User: How does a binder grip a surface where acidic and basic side chains sit side by side, next to loops that offer mostly polar groups and a methionine? That is the problem at this site on a bacterial Roadblock/LAMTOR2 domain-containing protein, and the binder is a nanobody.

The target sequence is: MEEVLRKLDKEMGVTGSAIVSKDGLIIASALDQDEESIAGMAASVFQNASTTSGIMAIGTIGMITLEGDKGKAFMIDLPDAFLVVLTNSEVNLGRLRIEIRKAANQLRTQM

The starting nanobody is: DVQLVESGGGLVQPGGSLRLSCAASESISSIRRLAWYRQGPGEQRELVAVINSYGDTNYADSVKGRFTISRDNAKNMVYLLMSNLRPEDTAVYYCNREPPGPWGQGTQVTVSS

Expert: Polar groups give up water when they are buried, so each needs a suitable partner at the right distance. All the structures and binding effects here come from computation, not measurement. Residues are numbered sequentially along each chain, not by an antibody scheme, and each design is compared with the incumbent, the best so far.

User: In the binder's CDR2, Tyr54 rests against the target's Arg6, while Asp56 forms a salt bridge with that arginine and touches target Lys10. What is the expected binding outcome of Y54F/D56E?

Expert: Probably greatly diminished binding. No reliable bound arrangement emerges. Losing the hydroxyl or lengthening the acid could be responsible, and this design cannot separate them.

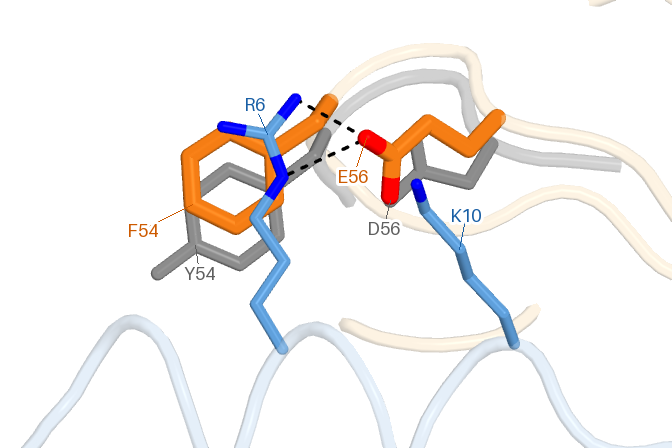
Y54F/D56E is shown by target Arg6 and Lys10, with old side chains gray, new ones orange and target residues blue. Only one of the repeated predictions is pictured each time, with dashes for its possible hydrogen bonds; the text goes by what most predictions agree on, which may be fewer bonds.

User: The binder's Glu98, in CDR3, lies against target Thr15. Is the E98L variant going to bind worse?

Expert: No, it is predicted to bind better, and it becomes the incumbent. Leu98 still meets Thr15, plausibly at a lower cost than burying a carboxylate. The binder's CDR1 also rearranges. Arg33 gains hydrogen bonds to the target backbone at Thr15 and Ala30, while Arg32 trades its backbone bond at Thr15 for one at Leu31 and loses its salt bridges to target Asp9 and Asp32.

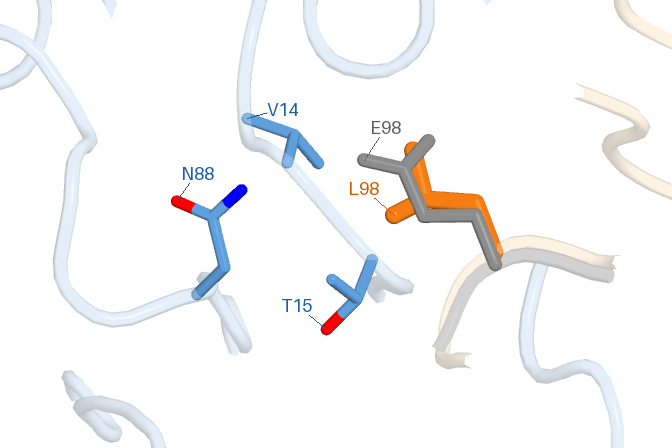
E98L is shown with target Val14, Thr15 and Asn88.

User: With Leu98 carried forward, tell me if Y54G, which removes the binder's ring from target Arg6, compromises binding.

Expert: Yes, predicted binding is severely compromised, and the nanobody has no convincing placement. Glycine probably sacrifices the packing surface and may loosen CDR2 as well.

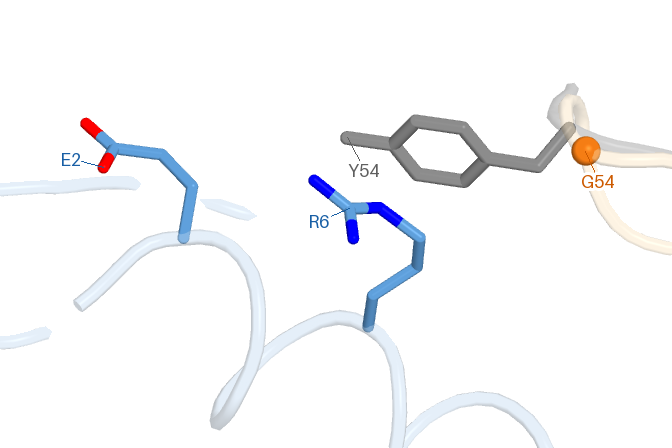
Y54G is shown with target Glu2 and Arg6.

User: Binder Arg33 pairs with target Asp9 and bonds to the backbone of Thr15 and Ala30. Asn58, in CDR2, bonds to the target's Lys10 backbone and touches Met12. What should I expect from R33G/N58T?

Expert: Probably much weaker binding, with no dependable model of the complex. Both shorter residues may fail to reach their partners, but neither edit can be blamed individually.

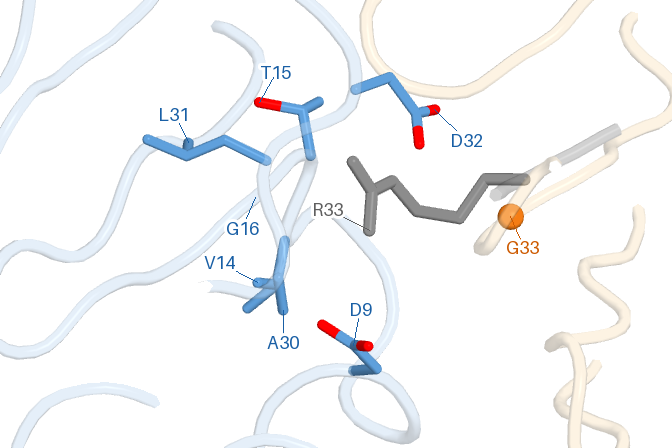
R33G is shown near target Asp9, Thr15 and Ala30.

User: In the incumbent, Arg32 bonds to the target backbone at Ser29 and Leu31, lies along Ala30 and pairs with Glu35. Will R32Q bind worse?

Expert: Yes, it is predicted to. Gln32 keeps a main-chain hydrogen bond to target Asp32 and leans on that residue, but the contacts you list disappear. Glutamine seems to lack the reach and charge to sustain them.

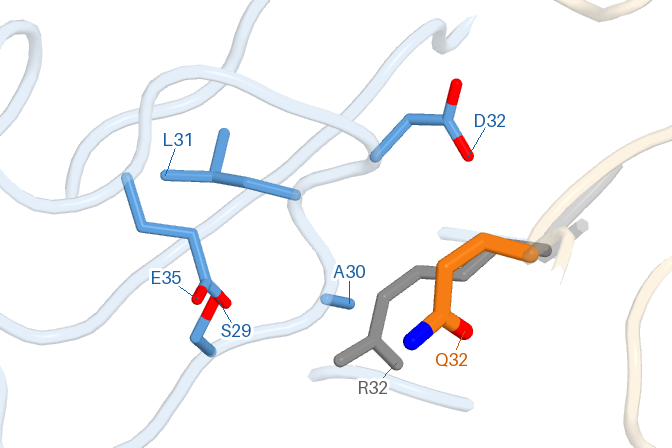
R32Q is shown with target Ser29, Leu31, Asp32 and Glu35.

User: Asn52, in CDR2, hydrogen-bonds to target Asp9, and binder Leu98 touches target Thr15. Tell me if N52R/L98A compromises binding.

Expert: Yes, badly, according to the prediction, which settles on no clear binding mode. Arginine might crowd the space around Asp9, and alanine might leave Thr15 less covered, though their effects are entangled here.

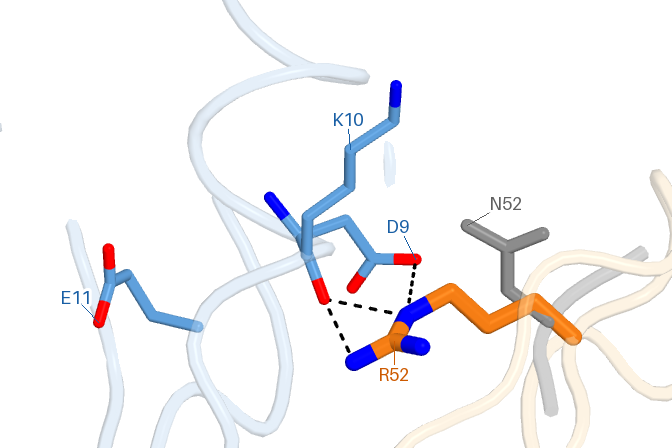
N52R is shown with target Asp9, Lys10 and Glu11.

User: What is the expected outcome of D56I, which replaces the binder's aspartate beside target Arg6 and Lys10?

Expert: Probably sharply diminished binding. The complex is too uncertain to assign new contacts, but isoleucine cannot form the salt bridge and presumably suits these positive neighbours poorly.

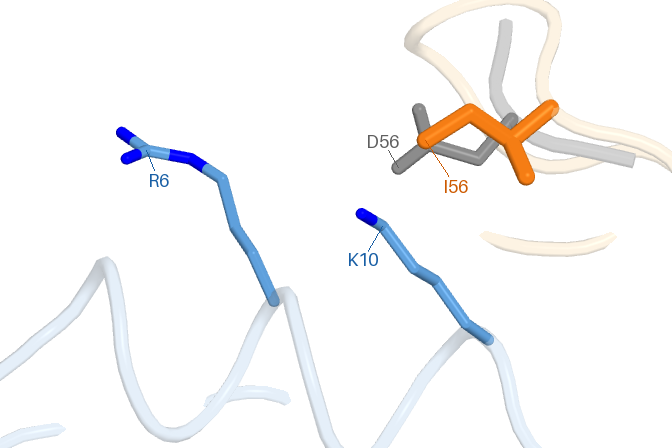
D56I is shown with target Arg6 and Lys10.

User: D56S puts a small polar residue in place of that same partner of target Arg6. Is it going to bind worse?

Expert: Yes, far worse in the prediction, with no trustworthy bound structure. A neutral hydroxyl apparently cannot stand in for the carboxylate.

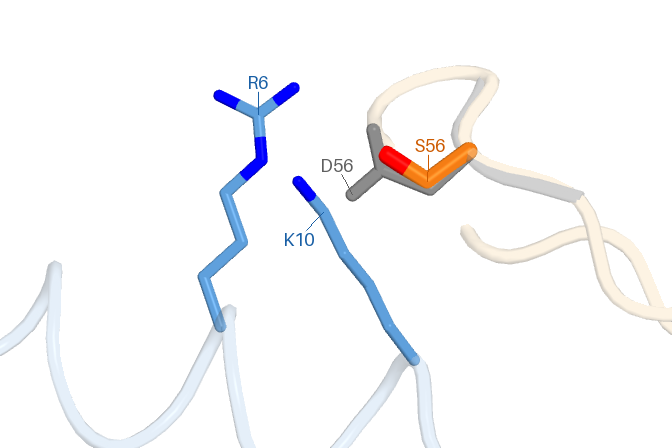
D56S is overlaid on the incumbent's pose, beside target Arg6 and Lys10.

User: Does D56Q compromise binding, with a longer amide replacing the acid that meets target Arg6 and Lys10?

Expert: Yes, computed binding falls steeply. Gln56 still touches Lys10, but the salt bridge to Arg6 is gone, and binder Arg33 no longer packs against target Asp9. This suggests that the charge pair matters more than simple contact.

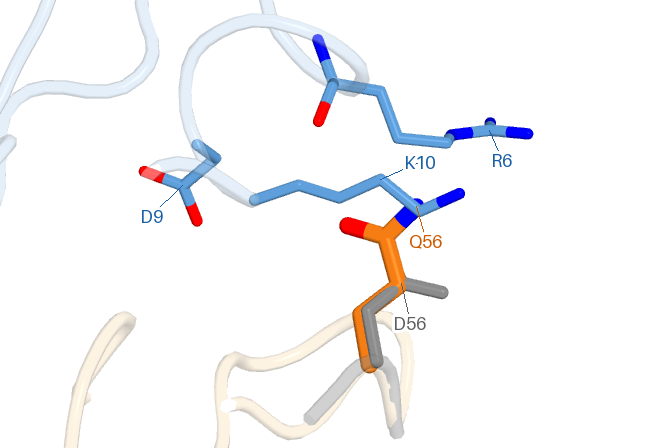
D56Q is shown with target Arg6, Asp9 and Lys10.

User: Val50, in CDR2, sits against target Met12. What is the likely outcome of V50E?

Expert: Probably a large loss of binding, and no credible complex results. Burying a negative charge beside methionine and backbone carbonyls is likely to be costly.

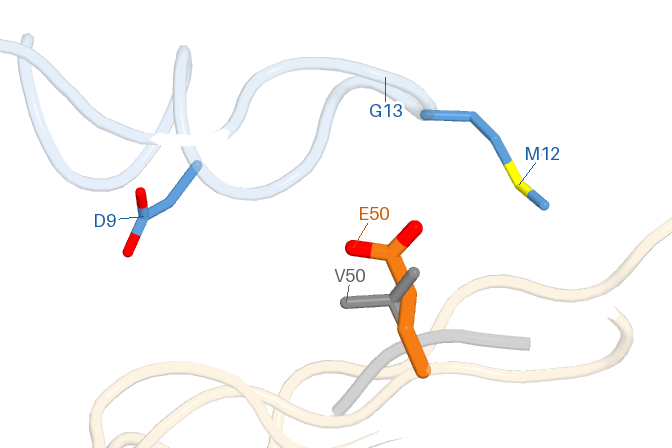
V50E is shown with target Asp9, Met12 and Gly13.

User: Y54R exchanges the binder's ring on target Arg6 for another arginine. Will this design bind worse?

Expert: Yes, it is expected to bind much worse. Its position on the target is unresolved, but losing aromatic packing and bringing like charges together could both contribute.

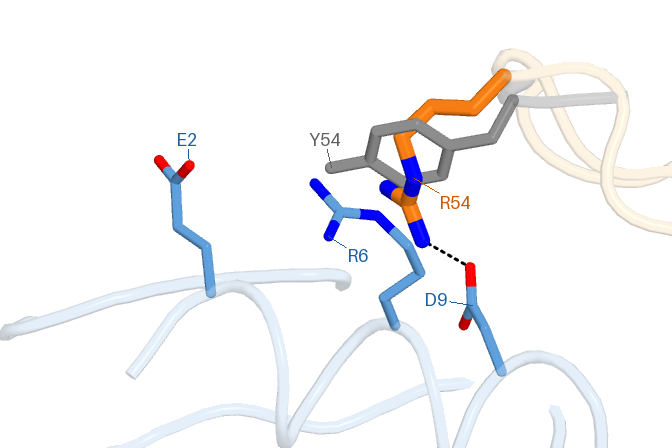
Y54R is shown with target Glu2, Arg6 and Asp9.

User: Tell me if Y54R/D56N compromises binding. It changes both the ring and the acid that meet target Arg6.

Expert: Yes, predicted binding is heavily compromised, with no well-defined interface. Y54R does comparable damage alone, so this says little about asparagine at binder position 56.

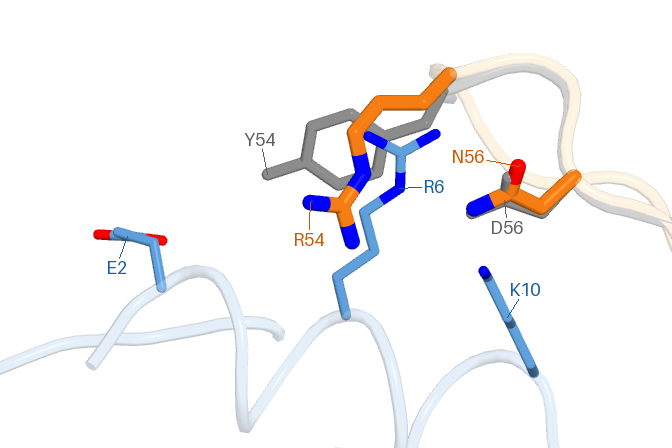
Y54R/D56N is overlaid on the incumbent's pose, near target Glu2, Arg6 and Lys10.

User: What is expected of R33Y, given that binder Arg33 links target Asp9 with the backbone of Thr15 and Ala30?

Expert: Probably far weaker binding. The nanobody cannot be placed with any certainty. Tyrosine has no positive charge for Asp9, and its rigid ring may fit poorly where a flexible chain lies.

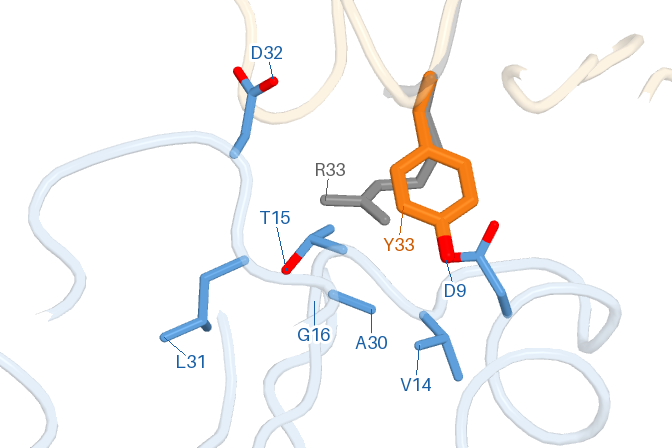
R33Y is overlaid on the incumbent's pose, near target Asp9, Thr15 and Ala30.

User: Binder Asn58 bonds to the target's Lys10 backbone and contacts Met12. Is N58Q going to bind worse?

Expert: Yes, modelled binding is worse. Gln58 keeps the hydrogen bond but rests on Lys10 instead of Met12. Packing is also lost between binder Asp56 and target Lys10, and between binder Arg33 and target Asp9. The extra methylene seems to disturb a close fit.

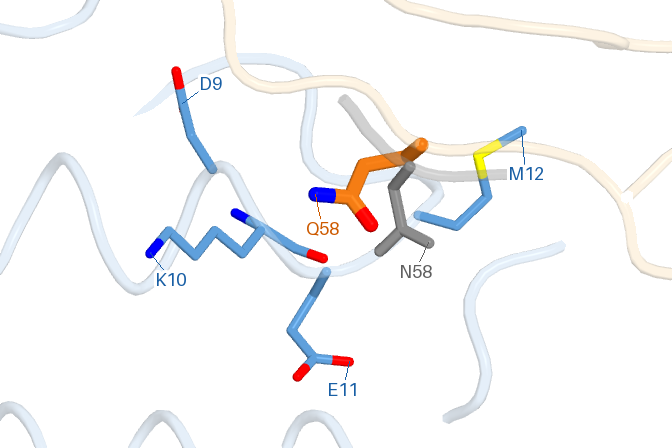
N58Q is shown with target Asp9, Lys10 and Met12.

User: In CDR2, Val50 contacts target Met12, while Tyr59 only grazes it. Tell me if V50Q/Y59V compromises binding.

Expert: It doesn't; it strengthens predicted binding, and both edits join Leu98 in the incumbent. Gln50 stays against Met12 and adds hydrogen bonds to the target backbone at Glu11 and Gly13, while Val59 remains peripheral. Unlike glutamate, glutamine can donate hydrogen bonds to carbonyls and buries no charge. That is a plausible explanation, although neither edit appears alone.

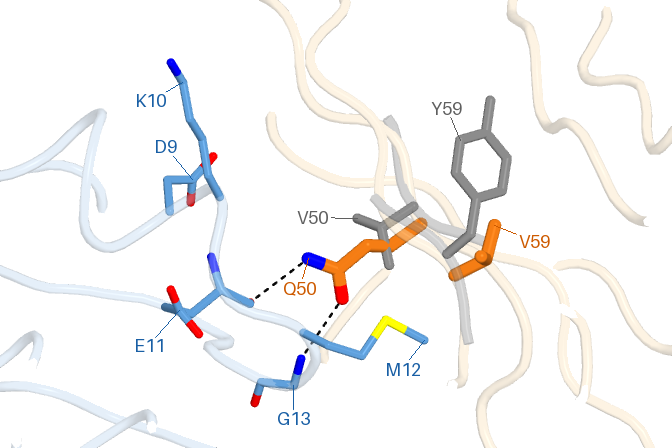
V50Q/Y59V is shown with target Glu11, Met12 and Gly13.

User: On this incumbent, what is the expected outcome of Y54F, which takes the hydroxyl off the ring lying on target Arg6?

Expert: Probably unchanged binding, so the incumbent keeps tyrosine. Phe54 still covers Arg6, suggesting that the ring is what counts. It also casts suspicion on D56E in the earlier Y54F/D56E design, although the background differs.

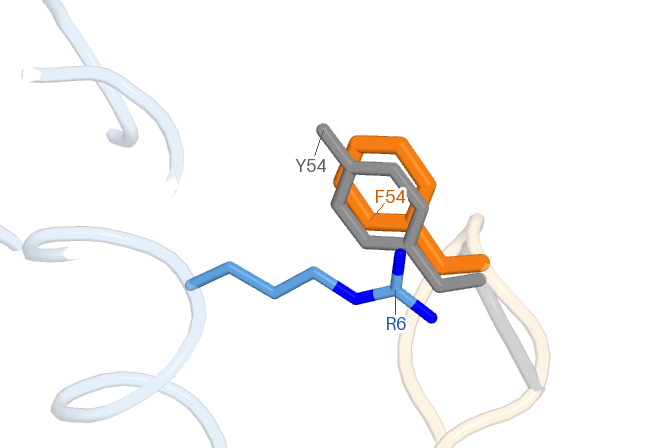
Y54F is shown with target Arg6.

User: R33L puts a hydrophobic residue where binder Arg33 engages target Asp9, Thr15 and Ala30. Will it bind worse?

Expert: Yes, the prediction is worse. Leu33 retains only the packing against Thr15, and binder Asn52 loses its hydrogen bond to Asp9. Binder Arg32 gives up its bond to target Leu31 to pair with Asp9 and bond to the Thr15 and Ala30 backbone, which may partly compensate.

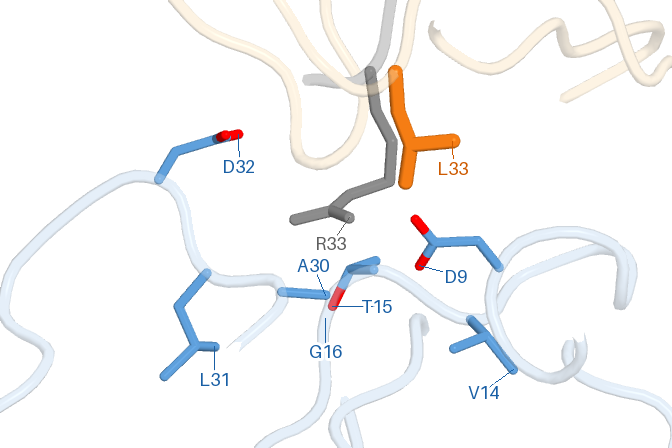
R33L is shown near target Asp9, Thr15, Ala30 and Leu31.

User: Tell me if Y54W, which enlarges the binder's ring on target Arg6, compromises binding.

Expert: It doesn't; computed binding improves, and this design becomes the incumbent. Trp54 spreads across target Glu2, Arg6, Asp9 and Ala30 and hydrogen-bonds to Glu2, while binder Asp56 gains packing against Arg6. The indole probably helps by combining a broader aromatic face with an NH donor.

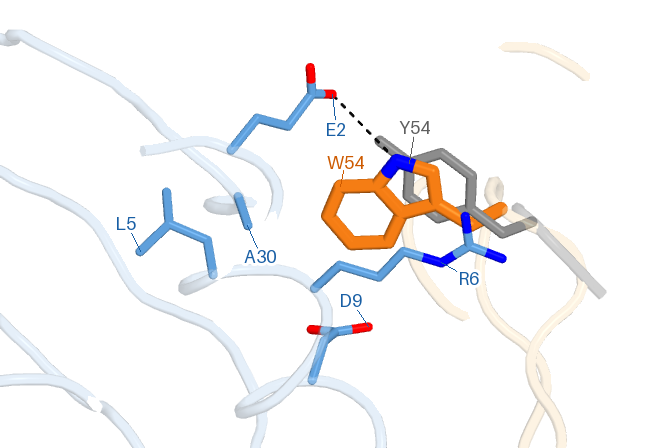
Y54W is shown with target Glu2, Arg6, Asp9 and Ala30.

User: With Trp54 in place, binder Arg33 still pairs with target Asp9 and bonds to the Thr15 and Ala30 backbone. What should I expect from R33K?

Expert: Probably about the same binding, so the incumbent stands. Lys33 preserves the salt bridge and the packing, and bonds instead to the target backbone at Asp9 and Val14. Binder Arg32 moves its backbone bonds from target Ser29 and Leu31 to Thr15 and Ala30, and also pairs with Asp9. Either flexible cation appears to serve.

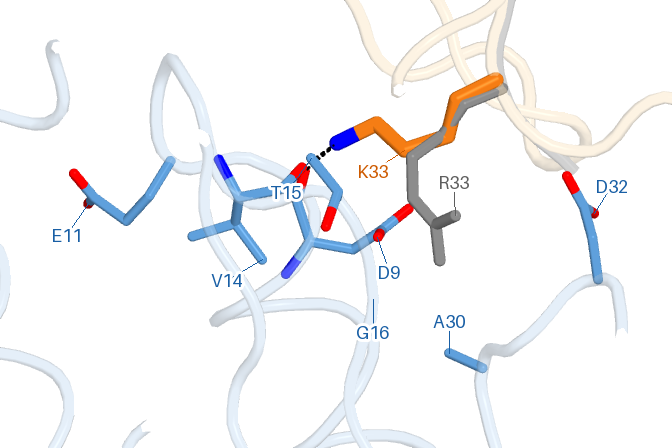
R33K is shown near target Asp9, Val14, Thr15 and Ala30.

User: Which design is best overall?

Expert: The one carrying V50Q/Y54W/Y59V/E98L, which is predicted to bind far better than the starting nanobody, with a confidently modelled interface.

Its sequence is: DVQLVESGGGLVQPGGSLRLSCAASESISSIRRLAWYRQGPGEQRELVAQINSWGDTNVADSVKGRFTISRDNAKNMVYLLMSNLRPEDTAVYYCNRLPPGPWGQGTQVTVSS

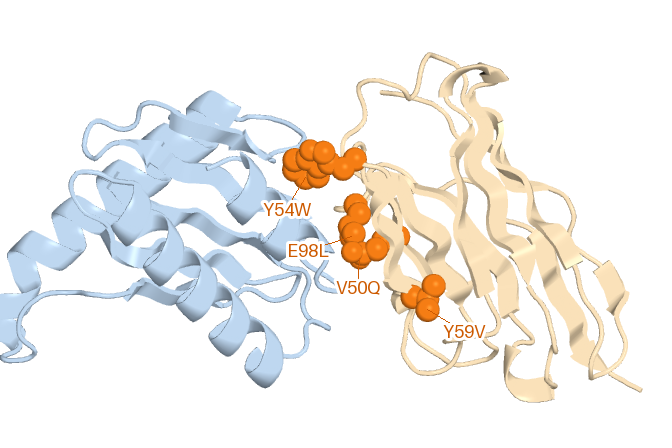
The whole final complex is shown with the target pale blue, the binder pale orange and the V50Q/Y54W/Y59V/E98L side chains as orange spheres.

User: What does this target want from a binder?

Expert: Along the target helix bearing Arg6, Asp9 and Lys10, the predictions favor an aromatic residue at binder position 54, preferably tryptophan, and aspartate at 56 to pair with Arg6. They favor arginine or lysine at binder position 33 for target Asp9, which binder Asn52 also hydrogen-bonds.

Elsewhere they favor donors that reach the target's backbone: the binder's Arg32, the short amide of Asn58 and probably Gln50, whose benefit is seen only together with Val59. Against target Thr15, leucine is preferred to glutamate at binder position 98.

In the binder, the predictions argue against removing the ring at 54, neutralizing 32, 33 or 56, placing an acid at 50 or lengthening the amide at 58. Hydrophobic bulk appears useful where it covers target surface, provided it does not replace the charged partners of the target's Arg6 and Asp9.